# Side-chain changes in a minibinder against an Odoribacteraceae lipoprotein

The target was a putative lipoprotein from Odoribacteraceae.

Target sequence: MKRNLILLVGAFLMTACAVQKTTYRESSARVIEPGLSVIVTPLIADLQVISQEKITPYVEVFPYEVTLFNLKYVDNFKRTALLNAAKKYNADVIVGAIIDVETTPQGKFQVSVSGYPARWINFRNATAADTWMVDIFQMTPGNNAAILHSSEKKPIKIDK

Starting binder sequence: GSPYSHRVARVKAPAFDPESVKRSVRRVLRRFFPDVSDITIKVLDEEPDQIVFLVRVGDRRLLVIARRFGEDEDGPDVDLYFNRLAQ

The predicted pose of the binder on its target:
């Protein structure tokens, strides 16, 4: 009886040790722009790319253990790393951003950001010649329904 | 409002490679700029799910980002993002 209890406890401890090897990996080709939906209506801008070469990946380690519970924060970590990458290069945005999420050897979230740092310049009101730069359906409201249905009800993969 | 509001088109391409996607980009450019015949498209970067182009259409320079969204039997779905570059 006591020998069977000792073996059961040992098996439980071995299972608990295996749980500490939880890892997470994600790679995304989507642009996760800094949390600015800045251009809502006729205001438009030009993009000034700071370098035509991709930056050396910006890397940030977050002080959160990789667990199933903490996966809900990954989008926030990606957004934060993207903003900090832009700040490092004195930019407003990283265009064409590729964001990779990995697990460090210490079991923490690591986010890597690469892409093209850029600034918004030449802010101005849109004219009819600029309709290709804005959401066309804001300029022709009869067709907005198709995009709105997609953005509100589409799977997350549009944003990933 | 969405941070993704710069998407100008969703297109089909026969494959997700620079030459196939470039043809789709050119087709969209002709739709937005029908009176411009001078269109050049250069590949700046190629990743598995993203291709970046430097485009000149007349006097305009664009940074065009093509992203693989998904795929079916007709080929990959590609989202196109146009950004006007400062002169």
């Amino acid at each position: 009886m006591k020998r069977n209890l000792i073996l059961l406890v040992g098996a439980f401890l071995m299972t608990a040790c295996a749980v500490q090897k939880t890892t997470y990996r994600e790679s995304s080709a989507r642009v996760i722009e800094p949390g600015l939906s800045v251009i809502v209506t006729p205001l438009i801008a030009d993009l000034q790319v700071i370098s035509q070469e991709k930056i050396t990946p910006y890397v940030e380690v977050f002080p959160y253990e990789v667990t199933l519970f903490n996966l809900k924060y990954v989008d926030n970590f990606k957004r934060t790393a993207l903003l900090n990458a832009a700040k490092k290069y004195n930019a407003d945005v990283i265009v064409g951003a590729i964001i990779d999420v990995e697990t460090t050897p210490q079991g923490k979230f690591q986010v890597s950001v690469s892409g093209y740092p850029a600034r918004w310049i030449n802010f101005r009101n849109a004219t009819a010649a600029d309709t290709w730069m804005v959401d066309i359906f804001q300029m022709t409201p009869g067709n907005n329904a198709a995009i709105l249905h997609s953005s509100e009800k589409k799977p997350i993969k549009i944003d990933k | 409002g969405s941070p993704y509001s710069h998407r100008v088109a969703r297109v089909k391409a026969p494959a997700f490679d620079p030459e196939s996607v470039k043809r789709s980009v050119r087709r969209v450019l002709r739709r937005f700029f029908p009176d411009v015949s001078d269109i050049t498209i250069k590949v700046l970067d190629e990743e598995p799910d993203q291709i970046v182009f430097l485009v000149r259409v007349g006097d305009r320079r664009l940074l065009v980002i093509a992203r693989r969204f998904g795929e079916d039997e007709d080929g990959p779905d590609v989202d196109l993002y146009f950004n006007r570059l400062a002169q």

Binding was never measured; all structures and outcomes described here are computed predictions.

## 1. Q50F+V52F

With Q50F+V52F introduced, predicted affinity fell below that of the starting design, which remained the template. Binder Gln50 had hydrogen-bonded to the backbone of target Gly96, while binder Val52, also in strand 3, lay against target Tyr116. Phenylalanine cannot make that bond, and two rings may have crowded the site, but the variant could not be placed reliably.

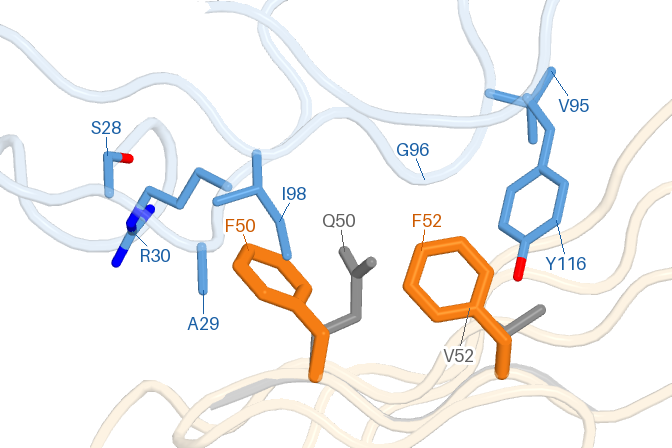
Q50F+V52F overlaid on the template's pose near target Gly96, Ile98 and Tyr116, with old side chains gray, new ones orange and target residues blue. Only one of the repeated predictions is pictured each time, with dashes for its possible hydrogen bonds; a bond that most other predictions lack is treated as absent in the text.

## 2. F32Y+D45I

The F32Y+D45I variant was predicted to be a far worse binder than the template. Binder Phe32, in helix 1, had rested on target Trp132, and binder Asp45 had formed a salt bridge with target Lys54. No dependable pose emerged, so the effects of the added hydroxyl and the lost charge remained uncertain.

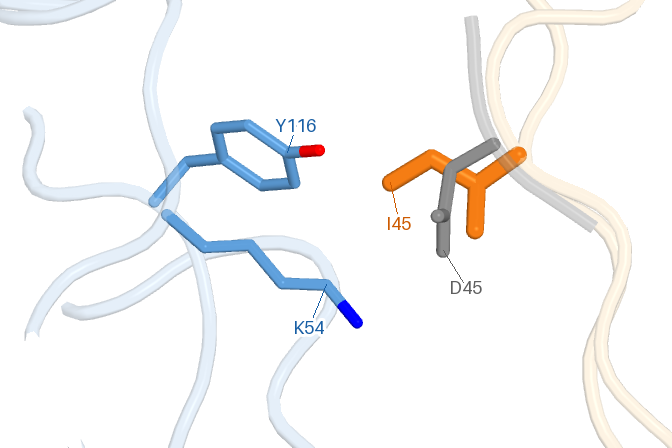
D45I beside target Lys54 and Tyr116.

## 3. I65W+L85K

Checked in silico, I65W+L85K looked like a large downgrade. Binder Ile65, in strand 4, had fitted against target Val95 and Gly96, and binder Leu85 against target Leu47. The variant's position was unresolved. Tryptophan may have been too bulky for the first site, or lysine too polar for the second.

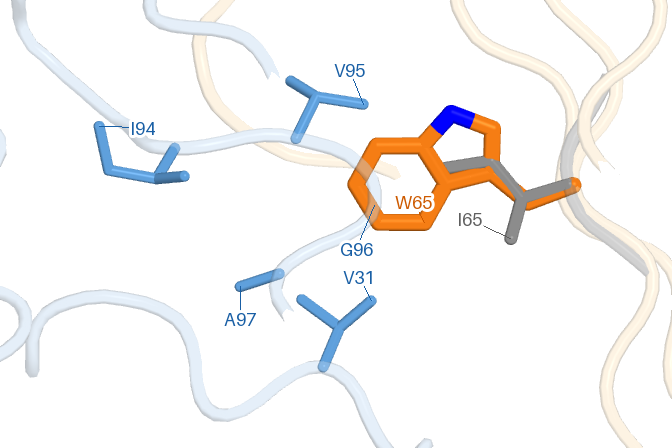
I65W overlaid on the template's pose near target Val95 and Gly96.

## 4. F33I+R84V

With F33I+R84V installed, the binder was expected to prove about equivalent, and neither change was kept. Binder Ile33 still touched target Trp132. In a shifted pose, binder Val84 preserved the backbone hydrogen bond to target Leu47 and the packing against target Trp132 and Met133. Removing a positive charge near target Arg124 brought no evident net benefit in this pairing.

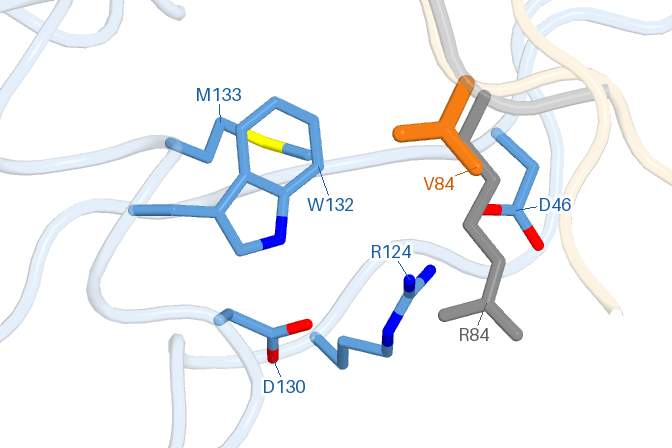
R84V among target Arg124, Trp132 and Met133.

## 5. S2H+N83L

With S2H+N83L introduced, modelled affinity held roughly steady, leaving the template unchanged. Binder position 2, previously without a stable partner, reached target Trp120, and binder Leu83 touched target Val95 as well as Leu47. The pose moved, however, and binder Leu63 left target Val95, so gains and losses may have cancelled.

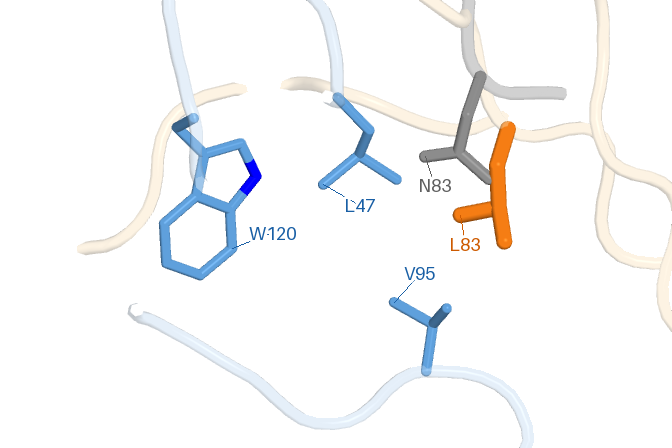
N83L near target Leu47, Val95 and Trp120.

## 6. S2D+D45G

The S2D+D45G variant was computed to bind about as well as the template and was not adopted. Binder Asp2 found no lasting partner. Binder Gly45 gave up the salt bridge to target Lys54, while a shift brought binder Leu44 against target Gln52. That bridge therefore seemed dispensable here.

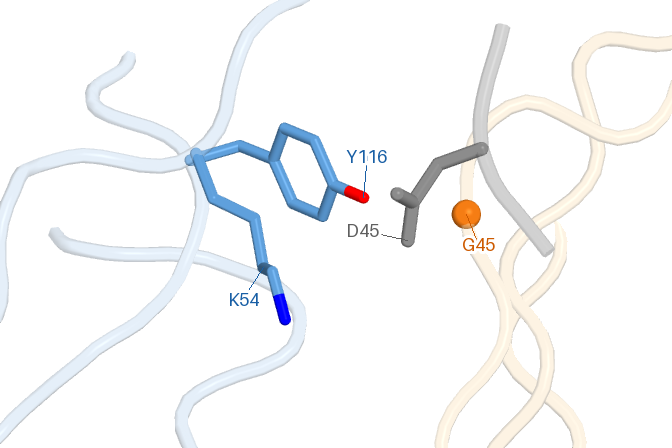
D45G beside target Lys54 and Tyr116.

## 7. S5V+I65V

Evaluated in silico, S5V+I65V looked like a large upgrade and became the template. Binder Ser5, in the N-terminal loop, had made no steady contact, whereas valine settled against target Ala45 and Leu47 as the pose adjusted. The smaller binder Val65 retained contact with target Gly96 but not Val95. Covering a hydrophobic patch with binder Val5 was a plausible source of the gain, although neither change was tested alone.

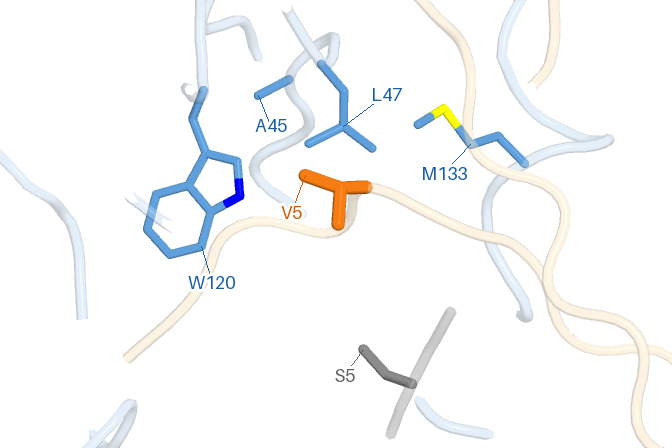
S5V near target Ala45 and Leu47, with the earlier binder overlaid on the variant's pose.

## 8. D45M+A86I

With D45M+A86I installed, the binder was expected to prove far inferior to the new template. Binder Ala86 had shared a backbone hydrogen bond with target Leu47 and touched target Ile121. The variant had no trustworthy pose. Because losing the salt bridge at binder position 45 had been tolerated earlier, suspicion fell on the bulky isoleucine, though methionine could also have contributed.

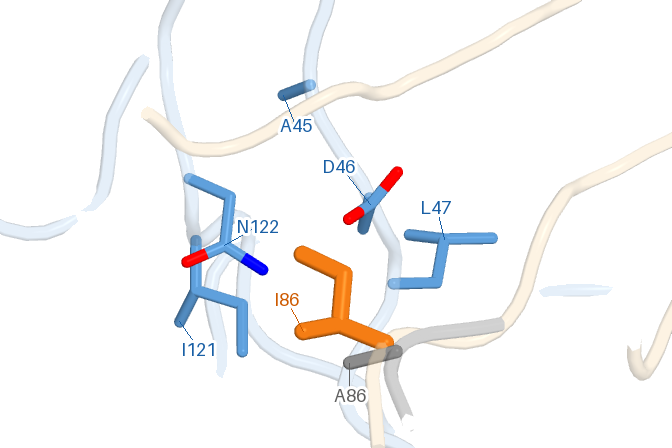
A86I overlaid on the template's pose near target Leu47 and Ile121.

## 9. V52A+F82R

With V52A+F82R introduced, predicted affinity fell sharply. Binder Val52 had leaned on target Tyr116, and binder Phe82 had grazed target Trp132. Alanine offered less packing surface, and arginine put a charge in place of a nonpolar ring. Either could have mattered, but the modelled complex was too uncertain to tell.

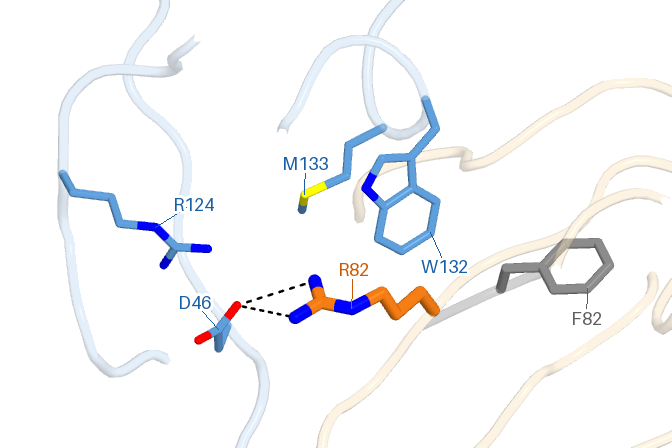
F82R near target Arg124, Trp132 and Met133.

## 10. R7K+F32E

The R7K+F32E variant was modelled as a much worse binder than the template. Binder Arg7, in strand 1, had hydrogen-bonded to the backbone of target Trp132; lysine instead lay against target Trp132 and Ile156. Binder Glu32 only skimmed the tryptophan, probably a poor neighbor for a carboxylate. The pose also shifted, costing binder Ser2 and Tyr4 packing contacts.

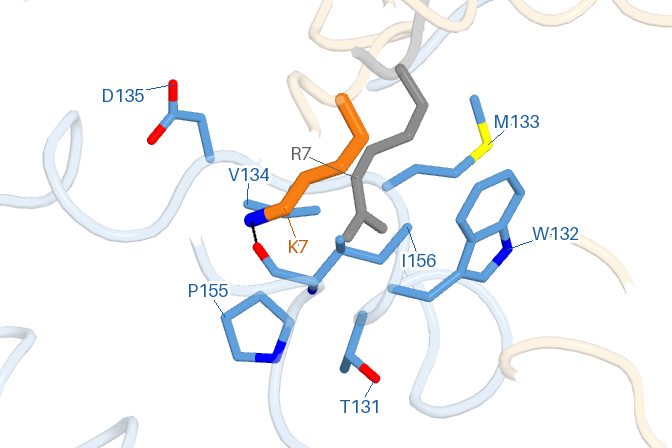
R7K among target Trp132, Met133 and Ile156.

## 11. R7I+E47Y

In silico, R7I+E47Y appeared to be a severe downgrade. Binder Ile7 touched target Trp132 and Met133 without arginine's hydrogen bond. Binder Tyr47 stayed against target Ile98 but replaced a salt bridge to target Lys54 with a hydrogen bond. Binder Ser2 left target Trp120, and binder Pro3 left target Ile44 and Ala45, suggesting that the altered pose loosened the N-terminal loop.

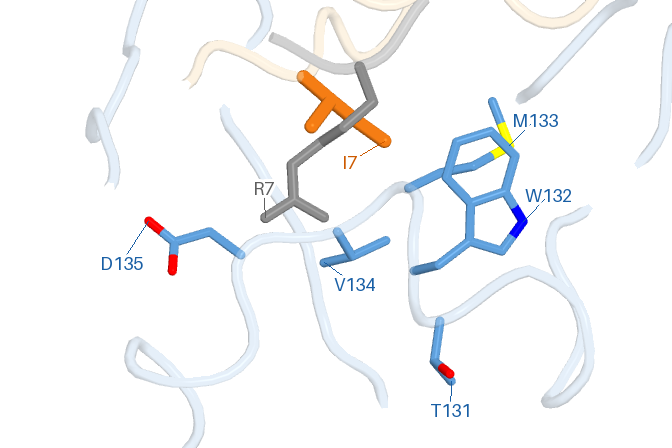
R7I beside target Trp132 and Met133.

## 12. L44E+A86V

With L44E+A86V installed, the binder was predicted to be far inferior. Binder Glu44, like leucine, only brushed target Gln52 and Tyr116. Binder Val86 touched target Gln48 and Ile121 but lost the backbone hydrogen bond to target Leu47, and the binder's N-terminal loop shed contacts as the pose moved. Together with variant 8, this suggested that binder position 86 accommodated branched side chains poorly.

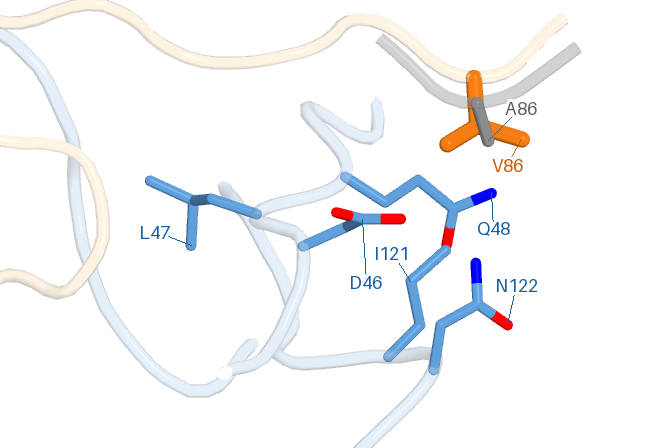
A86V near target Leu47, Gln48 and Ile121.

## 13. Q50G+V52F

With Q50G+V52F introduced, computed affinity dropped steeply, and no convincing pose was found. Glycine at binder position 50 removed the side chain that had bonded to target Gly96 and touched target Ile98, while binder Phe52 may have crowded target Tyr116. As in variant 1, the two effects could not be separated.

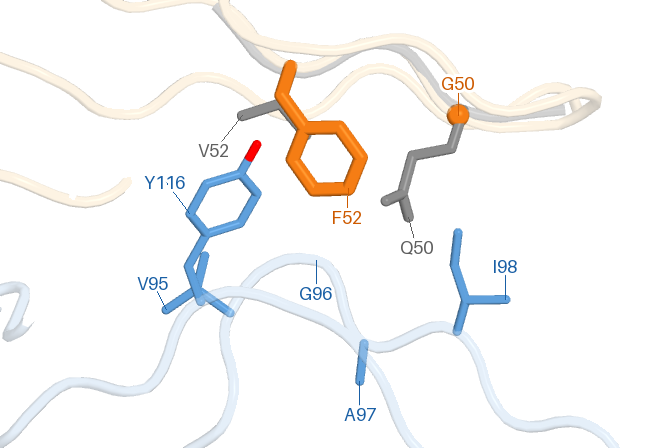
Q50G+V52F overlaid on the template's pose near target Gly96, Ile98 and Tyr116.

## 14. R7S+L62M

The R7S+L62M variant was predicted to be a worse binder than the template. Binder Ser7 met target Ile136, giving up arginine's contacts with target Trp132 and Met133. Binder Met62 engaged that tryptophan more fully than leucine had, but the pose shifted and binder Tyr4 left target Ile44. Serine's hydroxyl may have been ill suited to its nonpolar neighbor.

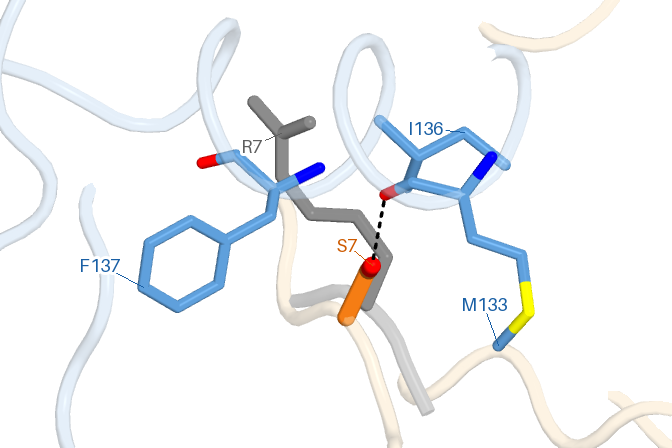
R7S near target Met133 and Ile136, with the earlier binder overlaid on the variant's pose.

## 15. R7A+F32A

Checked computationally, R7A+F32A looked like an upgrade and was carried forward as the template. Both binder positions lost their contacts with target Trp132 and met target Ile136 instead, with binder Ala7 still against target Met133. In the shifted pose, binder Tyr4, His6 and Arg10 gained contacts with target Met133, Ile32 and Thr140, respectively.

Two small nonpolar side chains may have let the binder sit closer to this helical part of the target. Lysine and isoleucine at binder position 7 were larger, and serine more polar, although each had come with a different second change.

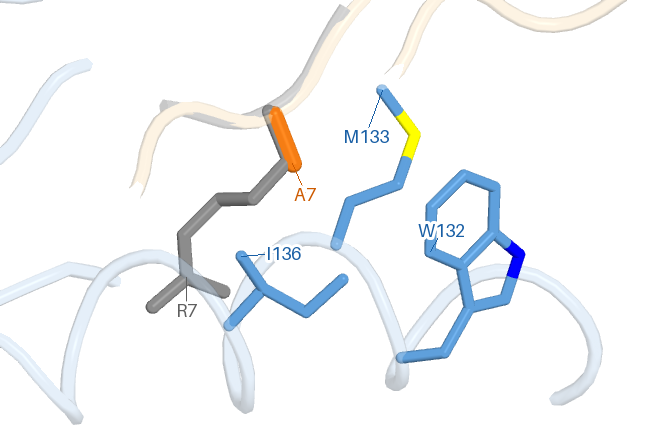
R7A near target Trp132, Met133 and Ile136, with the earlier binder overlaid on the variant's pose.

## 16. V65T+R84G

With V65T+R84G installed, the binder was expected to prove greatly inferior. In this template, binder Arg84 formed salt bridges with target Asp46 and Asp130 and lay against target Trp132 and Met133. Glycine kept only the backbone bond to target Leu47, and the more polar binder Thr65 lost contact with target Gly96. Valine at binder position 84 had been tolerated in the starting design, so lost packing or added flexibility may have mattered alongside charge.

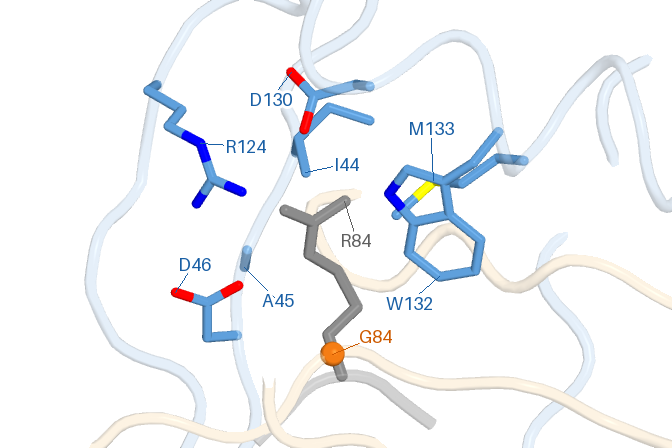
R84G among target Asp46, Asp130, Trp132 and Met133.

## 17. H6M+A9L

With H6M+A9L introduced, predicted affinity stayed about level, and the template was retained. Binder Met6 touched target Ala29 instead of Ile32. Binder Leu9 packed against target Ile136, Met139 and Thr140, a surface alanine had scarcely reached. This may have been offset by binder Arg10 losing target Thr140 and binder Tyr4 losing target Met133.

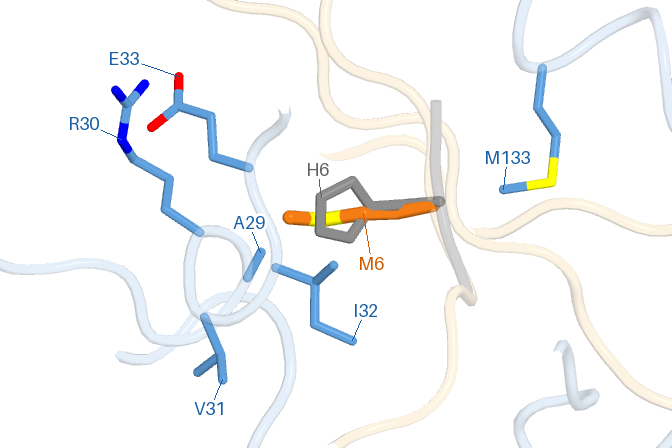
H6M near target Ala29 and Ile32.

## The final design and what the target favors

The best design carried S5V+R7A+F32A+I65V. It had a confidently modelled interface and was predicted to bind far better than the start.

Final binder sequence: GSPYVHAVARVKAPAFDPESVKRSVRRVLRRAFPDVSDITIKVLDEEPDQIVFLVRVGDRRLLVVARRFGEDEDGPDVDLYFNRLAQ

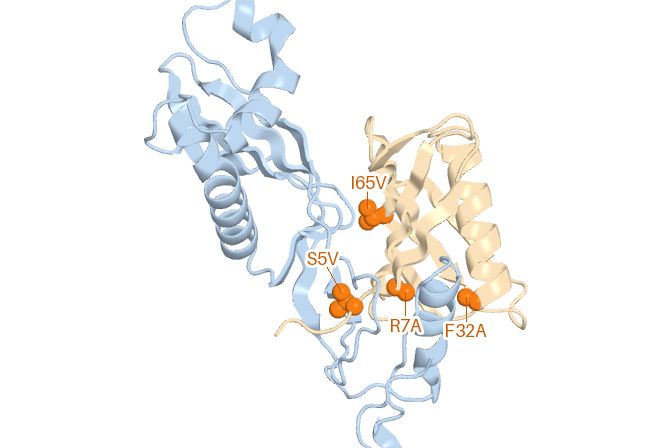
The final complex, with the target pale blue, the binder pale orange and side chains that differ from the start as orange spheres.

The predictions favored compact nonpolar side chains: binder Val5 on target Ala45 and Leu47, binder Val65 on target Gly96, and binder Ala7 and Ala32 on target Ile136. Binder Val52 covered target Tyr116, and binder Phe33 and Leu62 met target Trp132. Since all changes came in pairs, preferences at single positions remained inferences.

They also favored keeping the polar anchors: backbone hydrogen bonds from binder Arg84 and Ala86 to target Leu47, that arginine's salt bridges to target Asp46 and Asp130, binder Gln50 at target Gly96, and binder Glu47 at target Lys54. They argued against bulky residues at binder positions 52 and 65, branching at 86, glycine at 50 or 84, charge at 32, 82 or 85, and changes that lifted the binder's N-terminal loop off the target.